Interviewer: A lone phenylalanine stands out among the many polar residues at this site on our target, the bacterial enamine deaminase RidA.

The target sequence is: MNISSGGDFERIFGYSRAVRVGEHIHVSGTTAREPFRSGDAYEQASAVLSIIETALREAGSSLAAVVRTVTYVTDIKDADLVARAHREAFGDVLPAATMVEVSALLDPKMKVEIEAYAIEK

The starting 68-residue minibinder is: MTDLERDLLRMAELAAEFEELEREIKEAEGDDERAAELKKALYAVLKEYNQVEFRYRRRTRAARARAQ

The two are predicted to dock like this:
């Protein structure tokens, strides 16, 4: 099952917002969309997590089924802001998690990108 | 009003609510309980925005496909 969010890059780069195969759900790396890219890293991460949640629901799942996240930031000083948004979404879920700094994301305004992996029985 | 126009209007309303909540969260600095309430409201606004945007983008894609 391939989930589309209708984003233009999904067709251009040939990817889905999420893919479900049996119990396994892979949510593609997700960034904030306009108008929410003007926000700080907390606000962008919150927007990202809300997109991930919507994609999981379309796949018949929820944030509660997430077992791993990987977070990419363009400035590691934003780690506390992103971690706050992550804790608000996953404080009762406690997925395995990684956060790293990267040189760039696709748009200079993007401060954070998150990918997620869920197992929904 | 068409479904596409209704979706665009709702997205604009939600974007305005997001900006107001950003302001209120900054003003609530130091009031942990109030800030937590505002952050829950902020997340709810973002969630609805994404649901409306997802529907809007699917409709726009379908309309383009029919016109071709």
């Amino acid at each position: 099952m391939n989930i589309s969010s209708g984003g233009d890059f999904e067709r251009i780069f040939g990817y889905s917002r999420a893919v479900r195969v049996g119990e396994h759900i892979h949510v593609s790396g997700t960034t904030a969309r306009e108008p929410f890219r003007s926000g700080d890293a907390y606000e962008q991460a919150s927007a990202v997590l809300s997109i991930i949640e919507t994609a999981l629901r379309e796949a018949g799942s929820s944030l509660a089924a997430v077992v791993r996240t990987v977070t990419y930031v363009t400035d590691i000083k934003d780690a506390d802001l992103v971690a706050r948004a992550h804790r608000e979404a996953f404080g009762d879920v406690l997925p395995a998690a990684t956060m790293v700094e990267v040189s760039a994301l696709l748009d200079p305004k993007m401060k954070v990108e998150i990918e997620a992996y869920a197992i929904e029985k | 009003m068409t479904d596409l126009e209704r979706d665009l209007l709702r997205m604009a309303e939600l974007a305005a609510e997001f900006e107001e909540l950003e302001r209120e969260i900054k003003e609530a600095e130091g009031d942990d309980e109030r800030a937590a309430e505002l952050k829950k409201a902020l997340y709810a606004v973002l969630k609805e925005y994404n649901q409306v945007e997802f529907r809007y983008r699917r409709r726009t894609r379908a309309a383009r496909a029919r016109a071709q």

What are your answers based on?

Designer: Every structure and outcome here is computed, and none is measured at the bench. Each mutant is compared with the parent sequence, meaning the best design so far.

Interviewer: Is the Phe54 to Arg mutant a poorer binder than the parent sequence?

Designer: Yes, it is predicted to be poorer. Phe54, on the binder's second helix, rests against target Ser5 and Glu58. The mutant cannot be placed reliably, so no new contacts explain the loss.

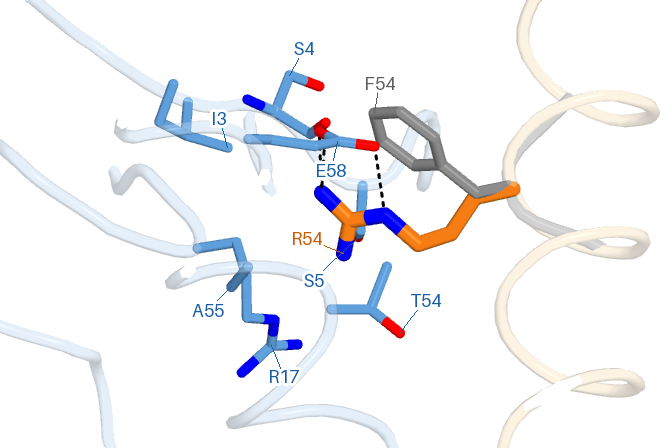
Phe54 to Arg near target Ser5 and Glu58, with the old side chain gray, the new one orange and target residues blue. Here and below, any dashes link polar atoms that lie close in one sampled model; some don't hold up in repeat predictions, and the text doesn't count them.

Interviewer: Would I regret ordering Gln51 to Ser with Arg61 to Leu?

Designer: Not really; predicted binding is about the same, and the parent sequence stays. Binder position 51 only grazes the target either way. Leu61 gives up a hydrogen bond to the backbone of target Gly6 but removes a positive charge near target Arg11, so those effects may cancel.

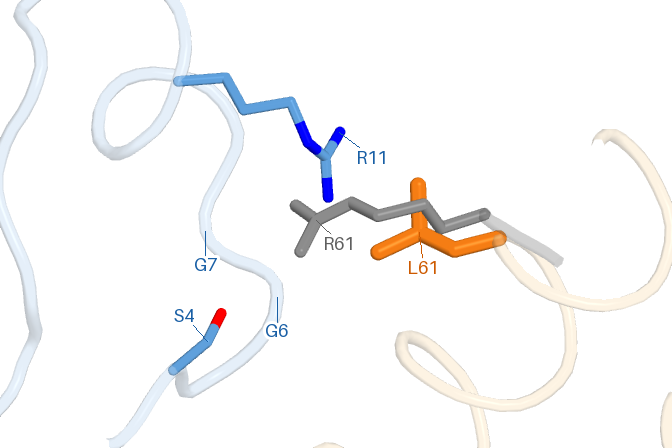
Arg61 to Leu beside target Gly6 and Arg11.

Interviewer: Would Tyr49 to Ala be a step backward?

Designer: Yes, predicted binding worsens sharply. Binder Tyr49 lies against target Pro35 and that lone phenylalanine, Phe36. The mutant has no dependable modelled placement, plausibly because a methyl group cannot cover those two rings.

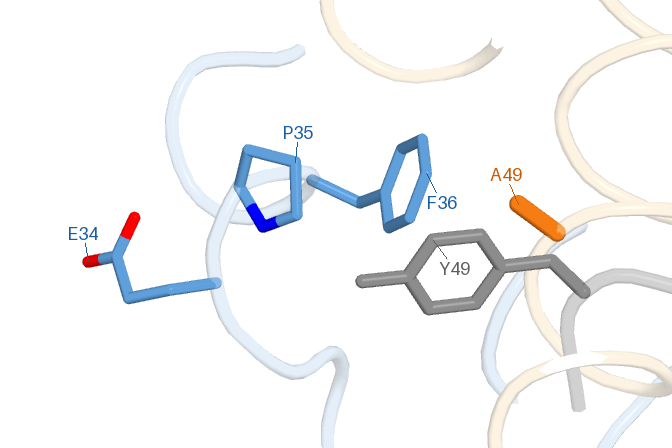
Tyr49 to Ala beside target Glu34, Pro35 and Phe36.

Interviewer: Does Arg57 to Leu make a poorer binder?

Designer: No, an equivalent one in the predictions, and it is not kept. Both side chains meet target Gly6. Leucine removes a like charge near target Arg33, and binder Lys39 gains a salt bridge to target Glu88, without evident net benefit.

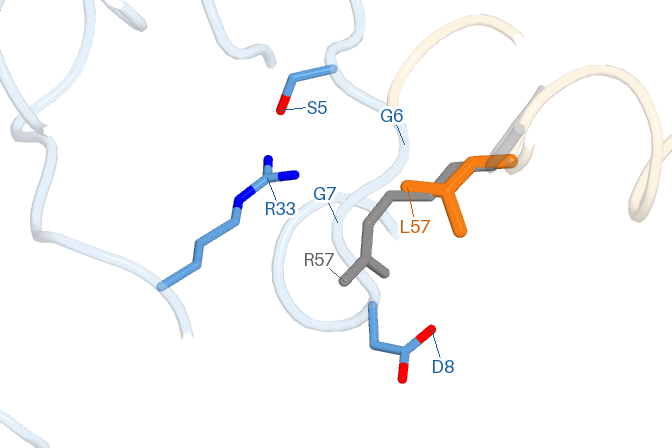
Arg57 to Leu near target Gly6, Asp8 and Arg33.

Interviewer: Is Lys47 to Leu with Phe54 to Thr something I'd regret ordering?

Designer: No, it improves predicted binding, and both edits enter the parent sequence. Binder position 47 trades a salt bridge with target Glu53 for close contact with target Ser50 and Glu53. Binder Thr54 only brushes target Ser5 and no longer reaches Glu58. Leucine covering the target helix may be the gain, but neither edit is tested alone.

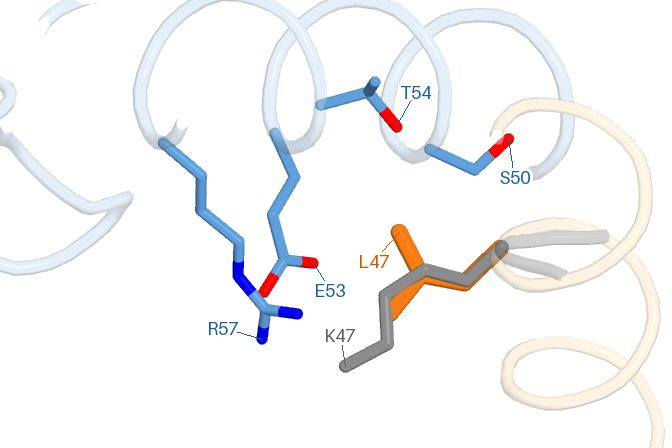
Lys47 to Leu beside target Ser50 and Glu53.

Interviewer: Would Lys39 to Val with Leu47 to Thr set the binder back?

Designer: Yes, modelled binding gets far worse. In the parent sequence, Lys39 leans on target Tyr42, and Leu47 on target Ser50 and Glu53. The shorter, branched replacements may lose that reach and suit a helix less well, though the mutant's placement is too uncertain to tell.

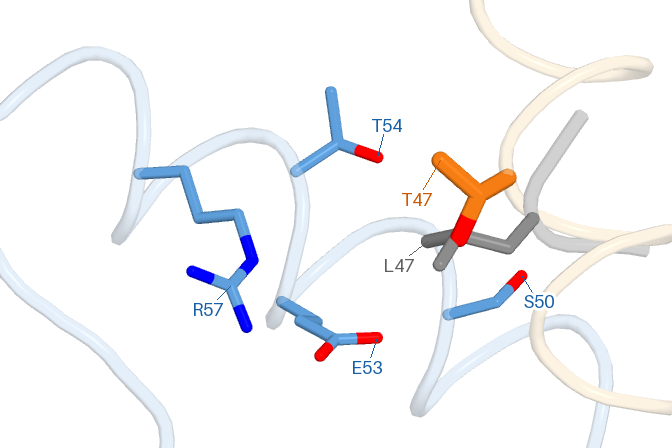
Leu47 to Thr near target Ser50, Glu53 and Thr54.

Interviewer: Is the Arg57 to Lys mutant a poorer binder?

Designer: No, it is predicted to be equivalent, so the binder keeps Arg57. Lysine loses direct contact with target Arg33, but still holds a positive charge near it and still meets target Gly6.

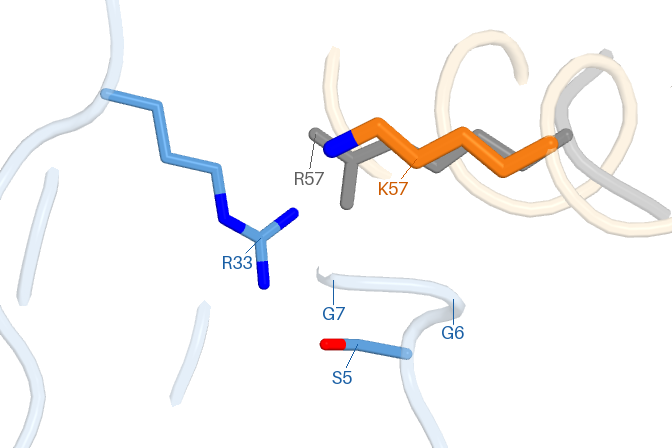
Arg57 to Lys near target Gly6 and Arg33.

Interviewer: Would I regret ordering Lys39 to Asn with Asn50 to Met?

Designer: Probably; computed binding gets worse. Binder position 39 still touches target Tyr42. Binder Met50 contacts target Phe36, Ser50 and Ile51 but loses asparagine's hydrogen bonds to that serine, while binder Tyr43 loses its snug fit against target Glu53. Methionine may be too bulky here, though either edit could contribute.

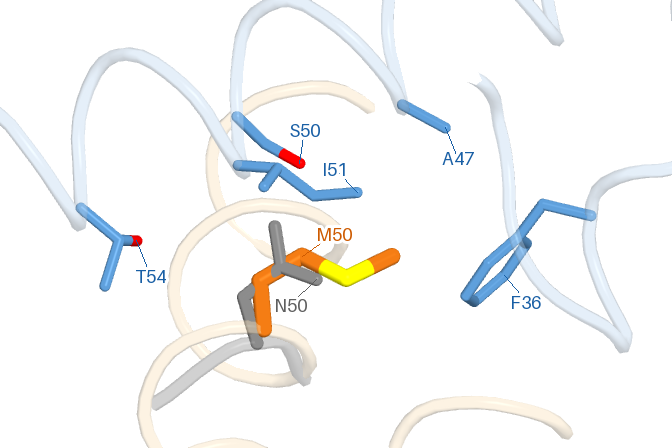
Asn50 to Met among target Phe36, Ser50 and Ile51.

Interviewer: Would Asn50 to Ser be a step backward?

Designer: No, a large predicted step forward, and it joins the parent sequence. Where asparagine hydrogen-bonds to target Ser50, the new serine nestles against target Ser50 and Ile51 and bonds to target Thr54. The backbone of binder Leu46 now bonds to target Ser50, and binder Gln51 meets target Thr54, although binder Tyr43 fits less closely against target Glu53. My inference is that a smaller side chain lets the helices settle together.

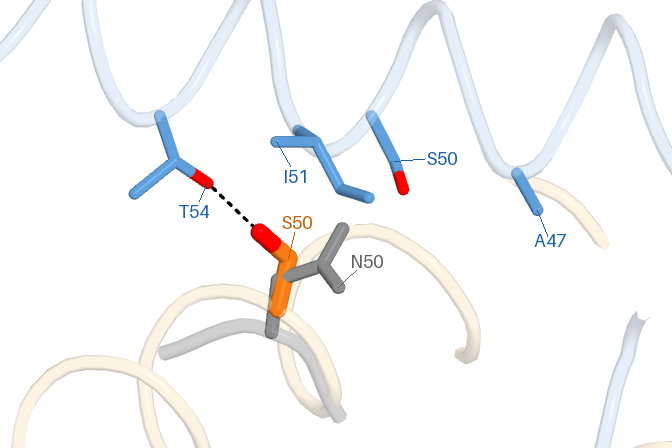
Asn50 to Ser beside target Ser50, Ile51 and Thr54.

Interviewer: Does Leu46 to Ile with Arg57 to Asn make a poorer binder?

Designer: Yes, far poorer in the predictions. Like leucine, binder Ile46 touches target Phe36, Ser46 and Ala47, but its backbone bond to target Ser50 is gone. Binder Asn57 shifts a hydrogen bond from the backbone of target Gly6 to that of Ser5, and binder Tyr43 leaves target Leu49 for Ser46. Isoleucine's branch near the backbone may disturb the helix's seating, but its effect is not isolated.

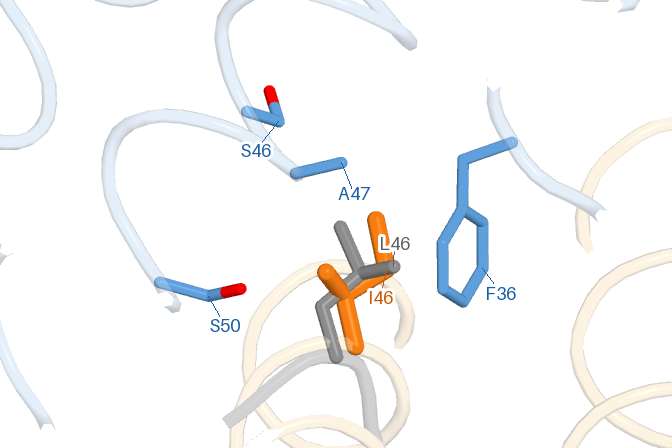
Leu46 to Ile among target Phe36, Ser46, Ala47 and Ser50.

Interviewer: Is Leu46 to Val with Thr54 to Leu an order I'd regret?

Designer: Probably; predicted binding weakens. Binder Val46 keeps the backbone bond but loses contact with target Ser46. Binder Leu54 reaches target Glu58 as well as Ser5. That added contact may fail to make up for valine's shorter reach.

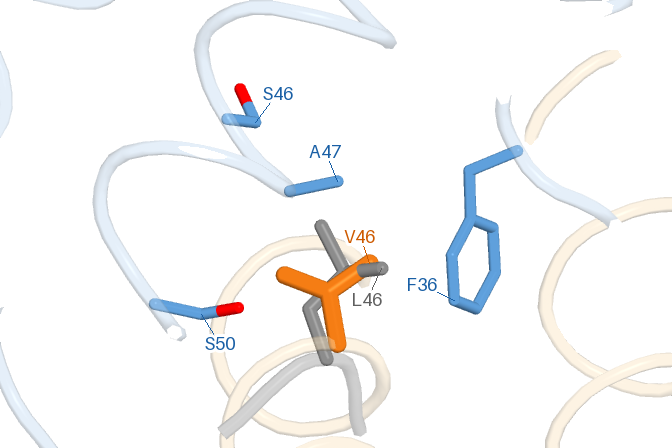
Leu46 to Val among target Phe36, Ser46, Ala47 and Ser50.

Interviewer: Would binder Ser50 to Leu be a step backward?

Designer: Yes, a large one in predicted binding. The serine fits against target Ser50 and Ile51 and bonds to target Thr54, whereas the mutant has no trustworthy bound arrangement. Leucine's side chain cannot make that bond and probably crowds a tight spot.

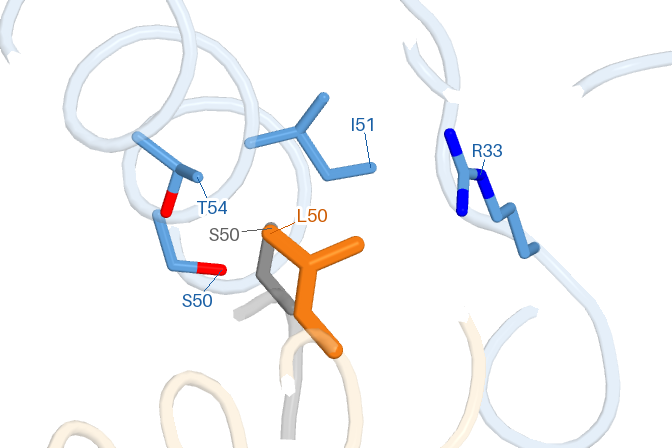
Ser50 to Leu near target Ser50, Ile51 and Thr54.

Interviewer: Is the mutant with Lys39 to Arg and Thr60 to Arg a poorer binder?

Designer: No, it is predicted to be better, and both edits carry forward. Binder Lys39 by now only skims target Tyr42 and Glu88. Arg39 lies against both and against target Arg84, despite their shared charge, and binder Arg57 gains contact with target Arg33. Binder position 60 makes no lasting contact either way, so the broad end of Arg39 is the likelier cause, though that is unproven.

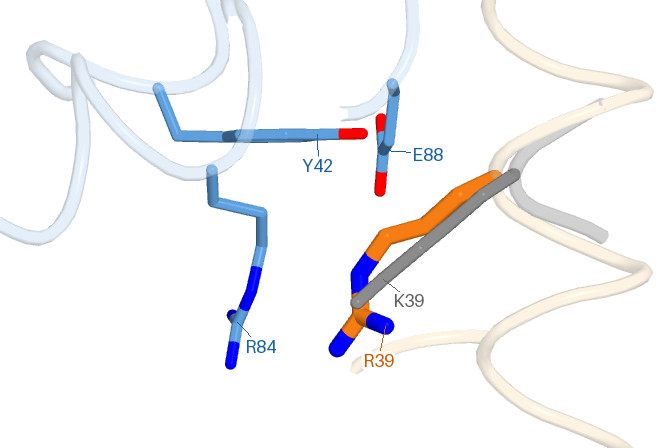
Lys39 to Arg beside target Tyr42, Arg84 and Glu88.

Interviewer: Would I regret ordering Glu22 to Arg with Glu53 to Tyr?

Designer: No, modelled binding improves, and this becomes the parent sequence. On the binder's first helix, Arg22 turns a like-charge pairing with target Glu43 into a salt bridge. Binder Tyr53 lies against target Arg33, replacing a salt bridge there. Binder Arg57 leaves that arginine to pair with target Asp8 and bond to the backbone of target Gly6, a bond binder Arg61 loses. Better charge matching probably helps, but the credit belongs to the pair.

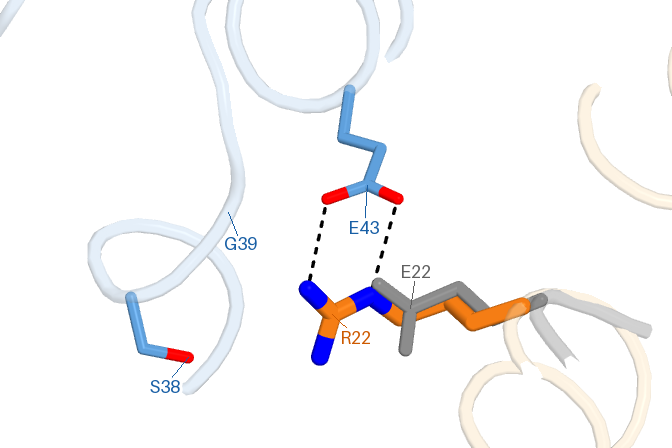
Glu22 to Arg near target Ser38, Gly39 and Glu43.

Interviewer: Would Leu46 to Ile with Tyr53 to Met set the binder back?

Designer: Yes, expected binding worsens. Binder Ile46 again lacks the backbone bond to target Ser50, and Met53 hardly reaches target Arg33. Binder Ser50 switches its bond from target Thr54 to target Ser50, and binder Arg57 abandons its bonds to target Asp8 and Gly6. Either edit could drive this rearrangement.

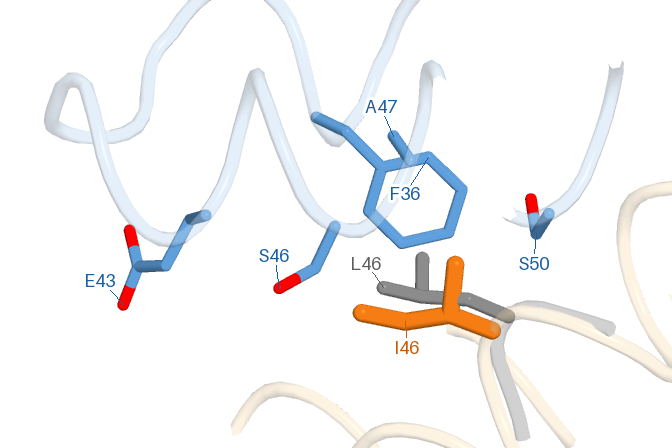
Leu46 to Ile near target Phe36, Glu43 and Ser50.

Interviewer: Does Tyr43 to His with Tyr49 to Phe make a poorer binder?

Designer: Yes, poorer as computed. Binder Tyr43 rests on target Leu49 and Ser50, bonding to the former's backbone and to target Glu53. Histidine exchanges all that for a bond to target Glu88, and binder Arg39 and Leu47 also lose some contact. Binder Phe49 still covers target Pro35 and Phe36, so I suspect the histidine.

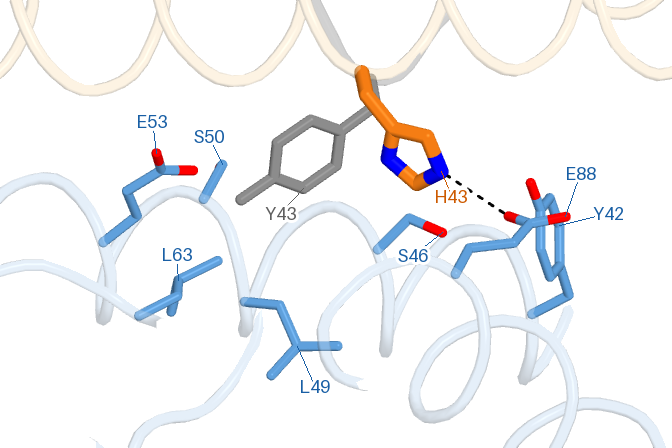
Tyr43 to His near target Leu49, Ser50, Glu53 and Glu88.

Interviewer: Is Leu46 to Ala something I'd regret ordering?

Designer: Probably; predicted binding gets worse. Alanine keeps the backbone bond to target Ser50 but loses leucine's contacts with target Phe36, Ser46 and Ala47. Binder Ser50 also loses its close fit against target Ser50. This suggests that the bond cannot substitute for filling the space.

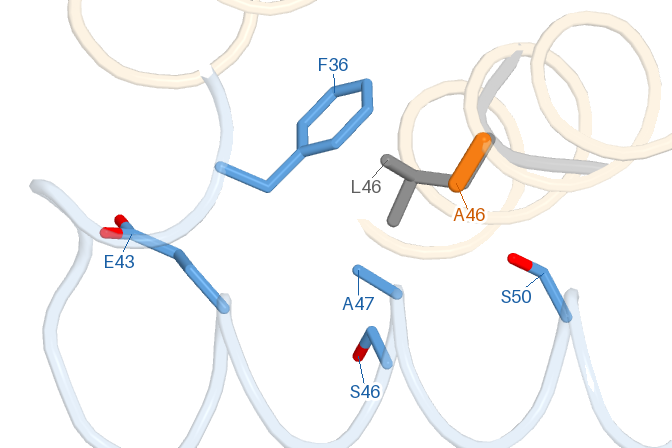
Leu46 to Ala among target Phe36, Ser46 and Ala47.

Interviewer: Would Leu46 to His be a step backward?

Designer: Yes, modelled binding worsens. Histidine keeps leucine's partners and the backbone bond, and only the contact between binder Ser50 and target Ser50 goes, so the contacts explain little. A flat, polar ring may suit the space beside target Phe36 and Ala47 less well.

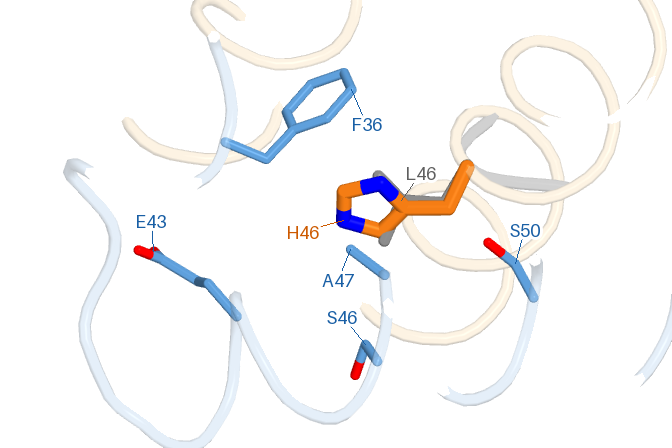
Leu46 to His among target Phe36, Ala47 and Ser50.

Interviewer: Which design comes out best overall?

Designer: The one carrying Glu22 to Arg, Lys39 to Arg, Lys47 to Leu, Asn50 to Ser, Glu53 to Tyr, Phe54 to Thr and Thr60 to Arg. It is predicted to bind far better than the start, with a confidently modelled interface.

Its sequence is: MTDLERDLLRMAELAAEFEELRREIKEAEGDDERAAELRKALYAVLLEYSQVYTRYRRRRRAARARAQ

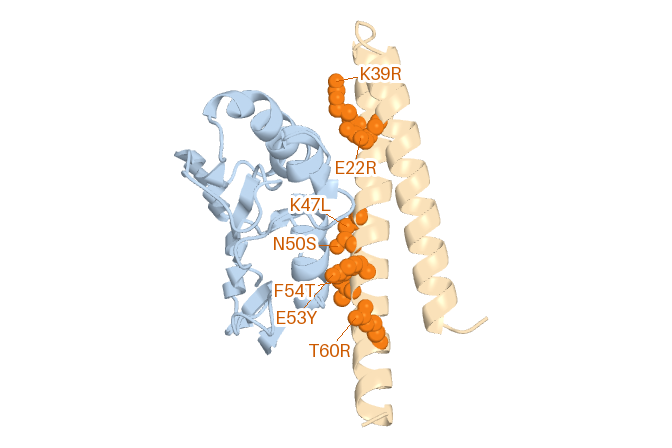
The whole final complex, with the target pale blue, the binder pale orange and side chains that differ from the start as orange spheres.

Interviewer: What does this target want from a binder?

Designer: The predictions favor hydrophobic cover around target Phe36, supplied by binder Phe18, Leu46 and an aromatic ring at 49. Along the neighbouring target helix, they favor a small, polar serine at binder position 50, the clearest single gain, with Tyr43 providing hydrogen bonds.

On the evidence of paired edits, they also favor binder Leu47 against that helix, Arg22 opposite target Glu43, Arg39 by target Tyr42 and Glu88, and Tyr53 against target Arg33. Binder positions 51, 57 and 61 look more tolerant, at least before Arg57 pairs with target Asp8.

They argue against bulk at binder position 50, arginine at 54, stripping the ring from 49, and replacing Leu46 with something smaller, more polar or branched nearer the backbone.